# A nanobody against a DUF1905 protein, side chain by side chain

The surface this nanobody covered on the DUF1905 domain-containing protein of Cryobacterium zongtaii combined strands and loops. Phenylalanines and a proline on the strands formed a hydrophobic patch with a loop tryptophan. Other loop residues offered a further phenylalanine and a methionine, while arginines and a lysine supplied positive charge.

Target sequence: MGPTFTFTTALWNTESMNAWVFVSLPADQSDEIRELTDGLRVGFGSQRVRVAINDSRWATSIFPESATGRFVLPVKKAIRQAEKIDVGDTATVTVELVL

Starting nanobody: QVQLVESGGGLVQPGRSLRLSCAASGYTIEDSPMAWYRQAPGKQRELVASILDSGETEYADSVKGRFTISRDNGKNTVYLQMNSLKPEDTAVYYCNVLLSDYWGQGTQVTVSS

Structure prediction before any mutation:
Amino acid sequence: MGPTFTFTTALWNTESMNAWVFVSLPADQSDEIRELTDGLRVGFGSQRVRVAINDSRWATSIFPESATGRFVLPVKKAIRQAEKIDVGDTATVTVELVL
Amino acid sequence: QVQLVESGGGLVQPGRSLRLSCAASGYTIEDSPMAWYRQAPGKQRELVASILDSGETEYADSVKGRFTISRDNGKNTVYLQMNSLKPEDTAVYYCNVLLSDYWGQGTQVTVSS
Repeated sequence: MGPTFTFTTALWNTESMNAWVFVSLPADQSDEIRELTDGLRVGFGSQRVRVAINDSRWATSIFPESATGRFVLPVKKAIRQAEKIDVGDTATVTVELVL
Repeated sequence: QVQLVESGGGLVQPGRSLRLSCAASGYTIEDSPMAWYRQAPGKQRELVASILDSGETEYADSVKGRFTISRDNGKNTVYLQMNSLKPEDTAVYYCNVLLSDYWGQGTQVTVSS
């Protein structure tokens, strides 16, 4: 069982990427994840996770965003449809690191 | 010495195809989200296609159905297959690790009669 982080935040996208929708992990949790996984993350800094939003559970990766120093999590369309959330809505997200 | 190096650009007539390659070195791309951007003269750089480590893809509406992004993790390479090219596709195409500062130097694609 890896370290687990829970946060509540809004879903967002960029105007140039209408198809991808993200949530950002809080800066403090992003810093903690970076410290816990130092030397363990592959390549360009991605980290494998298990995610929970409401009843949805899935495995994916979180990615570093250079502009903010935060990790971001893509929330794919199937999940958004199942949970009836979209850009601008707030979700409570649980992320478990897969170490 | 991390590098992303694009290749495969050129001058082609409308309706033709090109395949761009982006070879990564220094880091493996296996678990990273990869993207192709393009920038035409006088315009802002725009996202064209992206592929997550899961293999899920997204495309700009202007290229959907014509362009295909793919990855070959064994060759540490990302591809952009561009079919049915139009003059509007003329741009410098850049490889990028999505949401990162890692960019290639770009390859020119020119679609003209």

Every structure and outcome here came from computational prediction of the complex, and none was measured. Residues are numbered sequentially along each chain, without an antibody numbering scheme. Each mutant was made from the best design so far and compared with it.

## CDR2 and CDR3 beside target K76, F44 and S66

The first mutant combined E56→I with Y102→A and ranked far worse. In the starting binder, E56 in CDR2 had rested against target K76, and Y102 in CDR3 against target F44. The substitutions removed a negative charge beside a lysine and a ring beside another ring. Either loss could have mattered, but the mutant had no reliable pose to inspect.

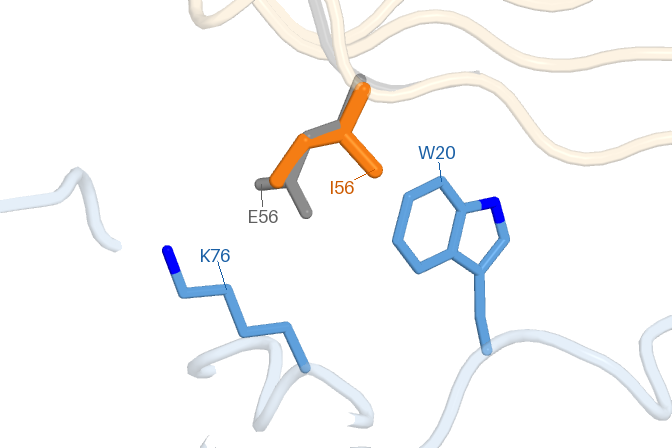
E56→I near target W20 and K76, laid onto the earlier design's pose, with the old side chain gray, the new one orange and target residues blue. Dashes in these pictures mark polar contacts in a single prediction; only those that persist from model to model count as bonds in the text.

With E56→D, S100→L and D101→N, the modelled interaction became much weaker. Binder S100 had only grazed target S66, while D101 lay against that serine and formed a backbone hydrogen bond with it. Added bulk or lost charge may have disturbed CDR3, though the complex was too uncertain to separate these from the shortening at position 56.

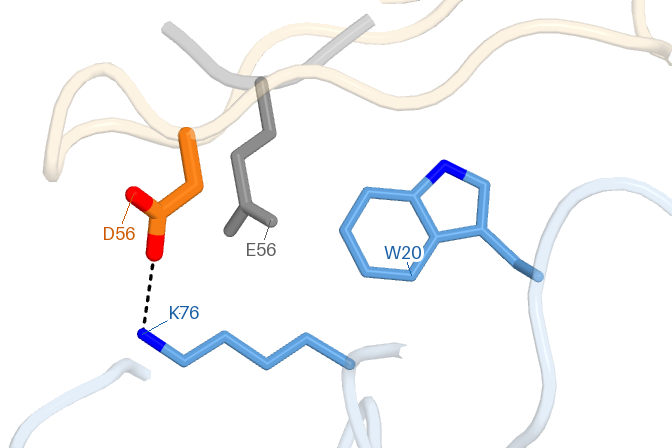
E56→D beside target W20 and K76.

Pairing E56→D with T57→A gave a mutant that ranked better and became the best design so far. The shorter acid leaned on target W20 instead of K76, while binder position 57 only brushed W20 before and after. These small shifts did not clearly explain the gain, but they suggested that the previous mutant's trouble lay in CDR3.

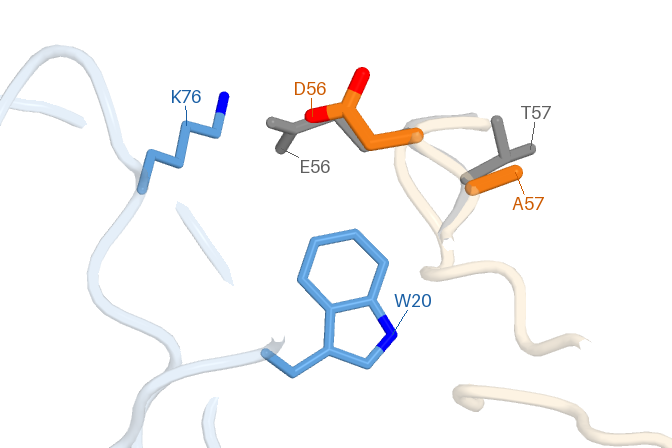
E56→D and T57→A with target W20 and K76.

## The aromatic patch of target W20, F22 and F63

P33→F with S100→T weakened the modelled interaction. In CDR1, proline had touched target F63, and the larger phenylalanine reached W20 and F22 as well. Threonine merely skimmed target P64 and S66. Elsewhere, binder L47 gained contact with target M17, but binder S32 left target F44 and binder D56 left W20. Covering more of the patch was not enough in this combination.

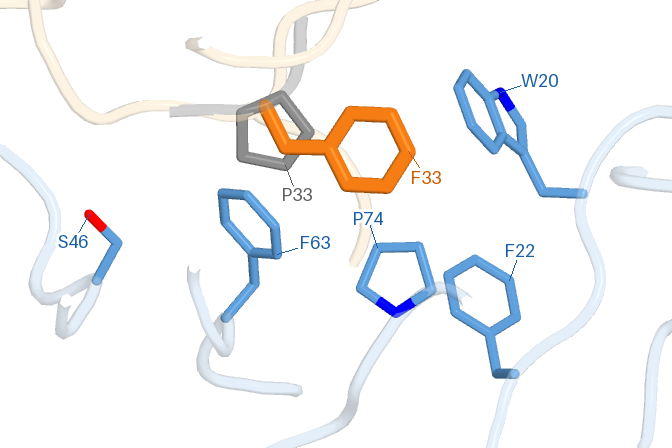
P33→F among target W20, F22, S46, F63 and P74.

The mutant carrying D31→G, P33→M and D56→E ranked far worse. Glycine kept the backbone hydrogen bond to target S46, but lost the aspartate's salt bridge to target R48 and its contact with V42. Methionine reached target F22 and F63, and glutamate stayed against W20. The missing charge pair was a plausible cause, as was the flexibility of a loop that gained a glycine and lost a proline.

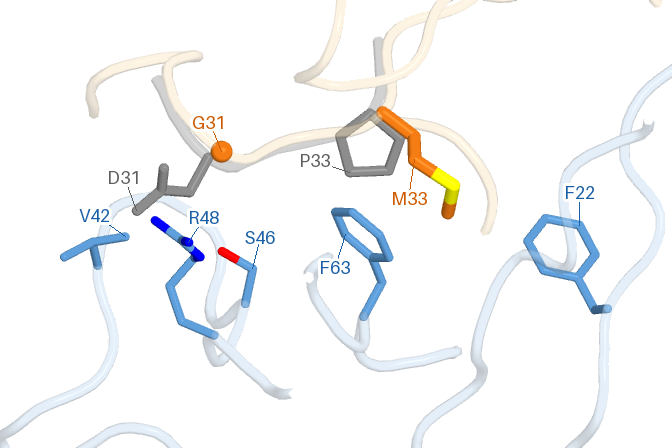
D31→G and P33→M with target F22, V42, S46, R48 and F63.

P33→F returned alongside D53→P and E58→K, and the modelled interaction grew stronger, so all three were carried forward. Binder F33 again spanned target W20, F22 and F63. Position 53 traded a hydrogen bond to target S61 for nonpolar contact with F63, and K58 added target N18 to its neighbours A19 and W20. Binder T28 also gained a backbone-to-backbone hydrogen bond with target V42. Since F33 had earlier appeared in a mutant that ranked worse, its value may have depended on its companions.

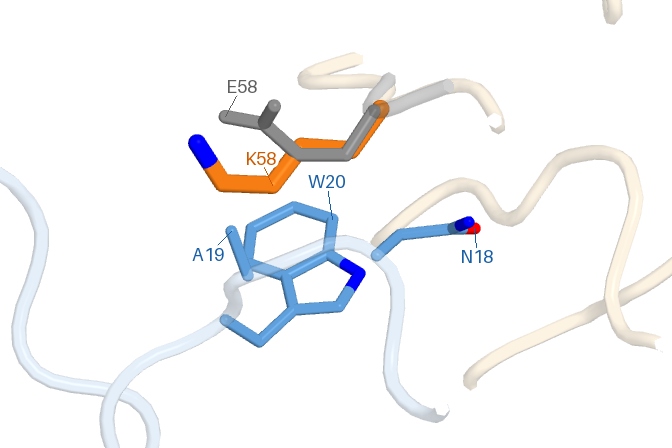
E58→K next to target N18, A19 and W20.

F33→H together with L52→Q ranked far worse. Both original residues had pressed on target W20 and F63, with F33 also reaching target F22 and L52 reaching P74. No dependable pose emerged, but polar groups are costly to bury without hydrogen-bond partners, which probably made the pair a poor match for this patch.

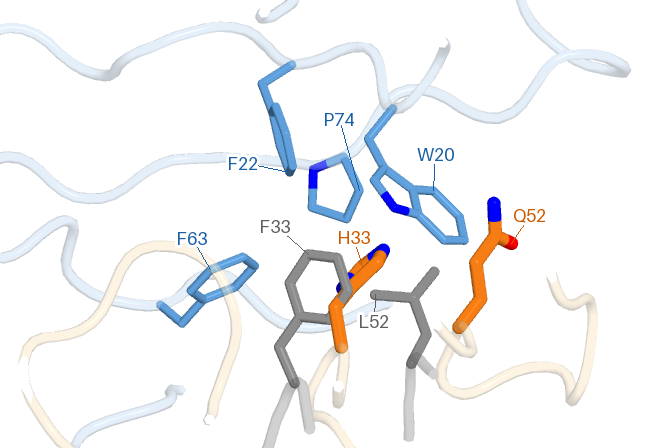
F33→H and L52→Q with target W20, F22, F63 and P74.

After F33→I and D56→E, the modelled interaction was much weaker. Isoleucine retained target F22 and F63 but no longer reached W20, which the longer glutamate now touched. Binder Y27 and T28 both lost their hold on target V42. A branched side chain may have supported CDR1 less well than a flat ring, although the substitution at position 56 could also have contributed.

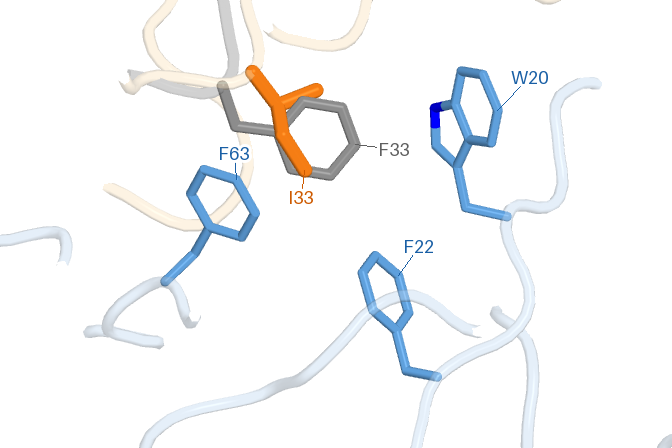
F33→I against target W20, F22 and F63.

## CDR1 along the target stretch from R41 to R48

The Y27→F and K58→M mutant ranked far worse. Without its hydroxyl, binder residue 27 kept target G43 and F44 but lost V42, while the uncharged methionine lost target N18. The backbone bond from binder T28 to V42 disappeared, as did a salt bridge from binder E30 to target R48. New contacts, including a hydrogen bond from binder S32 to the F44 backbone, apparently did not compensate.

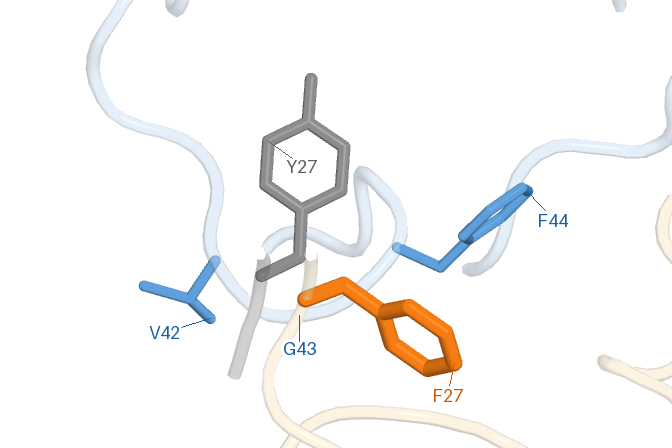
Y27→F beside target V42, G43 and F44.

Replacing two acids with amides, D31→Q and D101→Q, greatly weakened the modelled interaction. Binder Q31 still bonded to target S46 and lay against R48, but could not form a salt bridge. Binder E30 lost its bridge too, and T28 its backbone bond. Although binder Q101 gained a hydrogen bond to target S66, charge pairing around the arginine seemed to matter more.

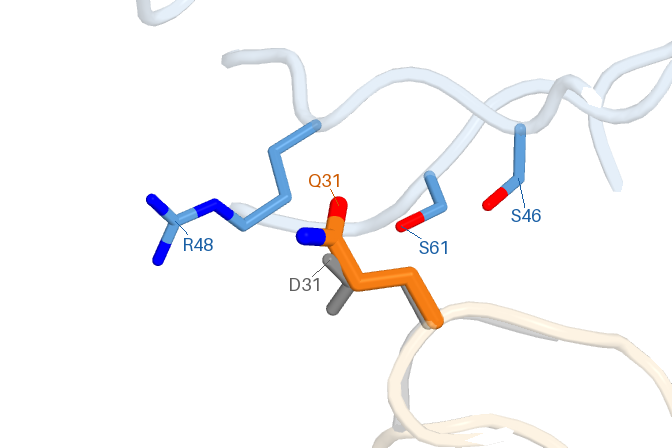
D31→Q with target S46, R48 and S61.

Y27→L combined with S100→Y also ranked far worse. Leucine kept target F44 but gave up V42 and G43. The new CDR3 tyrosine lay against F44 and hydrogen-bonded to the backbones of target F44 and P64. The binder shifted as a whole and its T28 bond was lost again, suggesting that these new contacts came at the expense of the existing fit.

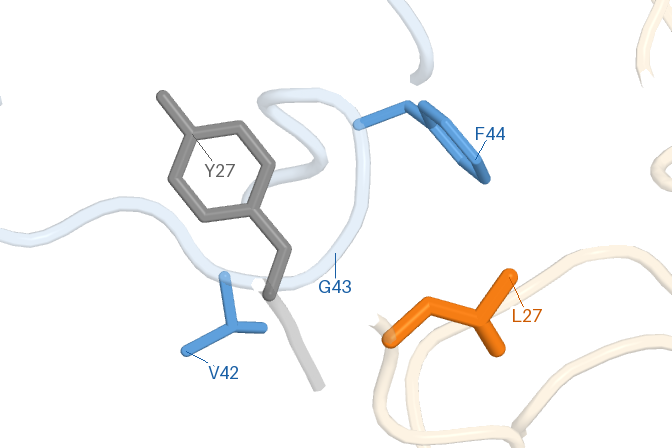
Y27→L beside target V42, G43 and F44.

With D31→Q, Y59→N and L99→N, the modelled interaction got far weaker, and the binder could not be placed with confidence. Binder Y59 had scarcely met target N18, but L99 had nestled against target M17 and E65 while its backbone bonded to S66. Losing that hydrophobic side chain may have compounded the loss of the charge facing target R48.

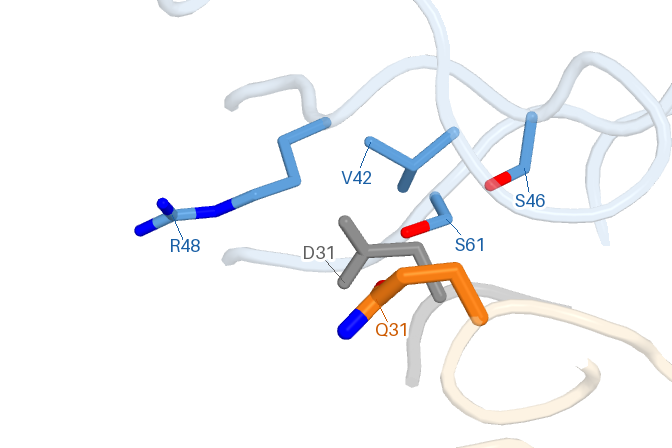
D31→Q among target V42, S46, R48 and S61.

## Around target M17, W20 and K76

The mutant with S54→D, L98→F and S100→T ranked better and became the best design so far. Binder S54 had lacked a steady partner, whereas aspartate formed a salt bridge with target K76. Binder F98 kept the contact with target M17, offering a ring of the kind that often sits well against methionine sulfur. Threonine only brushed target P64 and S66. The new charge pair was an appealing explanation, but none of these substitutions was tested alone.

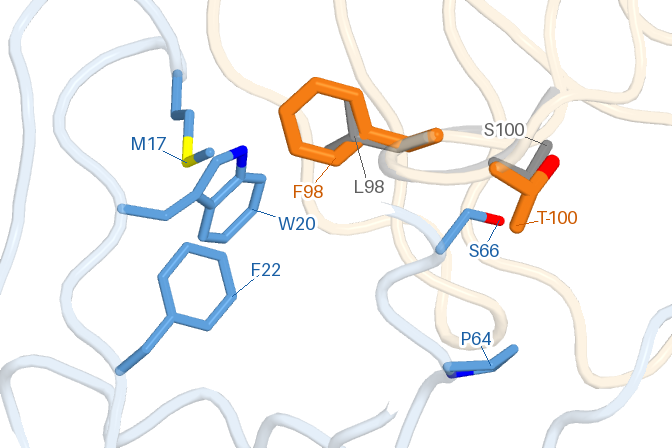
L98→F and S100→T with target M17, W20, F22, P64 and S66.

D31→I, F33→L and D56→W made the modelled interaction weaker. Isoleucine spread across target V42, S46, Q47 and R48, leucine kept the aromatic patch, and tryptophan lay against target W20 and K76. Binder T28 swapped its backbone partner V42 for target R41 and G43. However, the salt bridges from binder D31 to R48 and from binder D56 to K76 were gone, and the extra packing seemingly could not replace them.

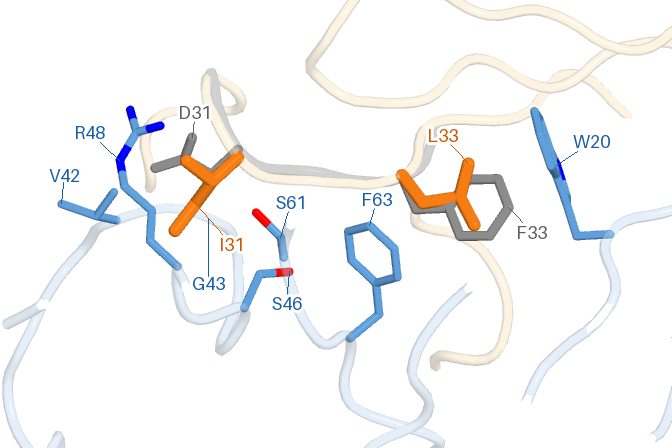
D31→I and F33→L with target W20, V42, S46, R48 and F63.

Y59→L with D101→E left the ranking about the same, and neither was kept. Binder position 59 remained at the fringe of target N18, and glutamate preserved both the negative charge and the backbone hydrogen bond to target S66. Little changed at the interface, consistent with the outcome.

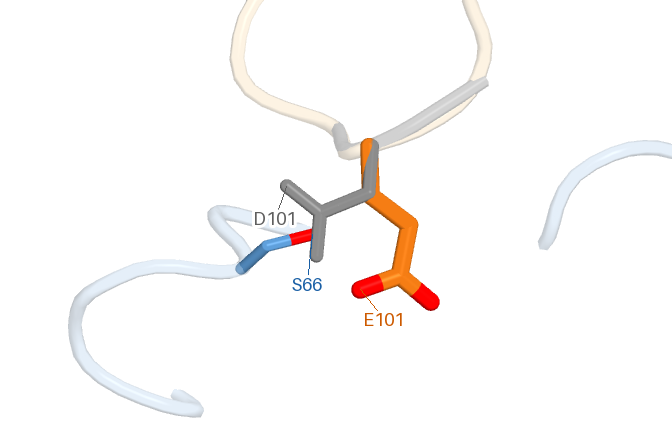
D101→E next to target S66.

The combination of S50→F, D56→N and Y102→W ranked far worse. The binder's small S50 had hydrogen-bonded to target N18 and W20, its D56 had paired with target K76, and its Y102 had bonded to target R41 while resting on F44. Crowding by larger rings or the loss of these polar contacts could explain the drop, but there was no trustworthy pose to check.

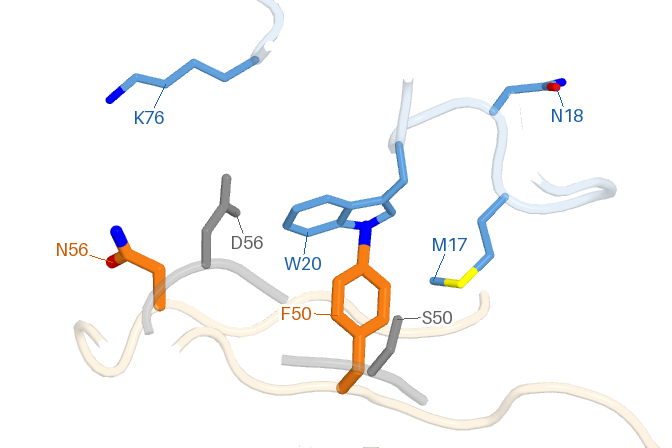
S50→F and D56→N with target M17, N18, W20 and K76.

## What this target wants from a binder

The best design overall carried P33→F, D53→P, S54→D, E56→D, T57→A, E58→K, L98→F and S100→T. It ranked far better than the start, and its interface was predicted with confidence.

Final nanobody: QVQLVESGGGLVQPGRSLRLSCAASGYTIEDSFMAWYRQAPGKQRELVASILPDGDAKYADSVKGRFTISRDNGKNTVYLQMNSLKPEDTAVYYCNVFLTDYWGQGTQVTVSS

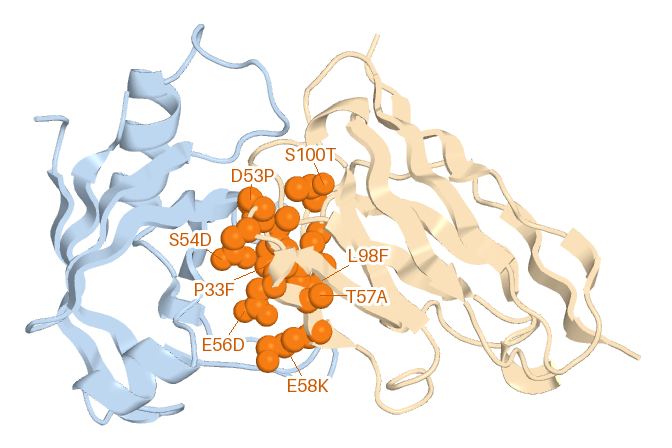
The whole final complex, with the target pale blue, the binder pale orange and side chains that differ from the start as orange spheres.

The predictions favored a hydrophobic centre, with binder F33, L52 and P53 covering the patch formed by target W20, F22 and F63. They also favored tyrosines at binder positions 27 and 102 around target F44, and nonpolar side chains at 98 and 99 against target M17. Around these, the preferred design placed acids at 30 and 31 facing target R48, and aspartates at 54 and 56 facing target K76. Its small, polar S50 and long K58 met target N18 and W20, while backbone bonds tied binder T28 to target V42 and binder L99 to target S66.

Because substitutions always came in groups, the warnings are inferences. The predictions disfavored neutralizing binder D31, putting polar residues on the aromatic patch, replacing either of those tyrosines, lengthening position 56, and adding large side chains at 50 or 100. Extra contacts were a poor guide when they came at the cost of a salt bridge to target R48 or the fit of CDR1.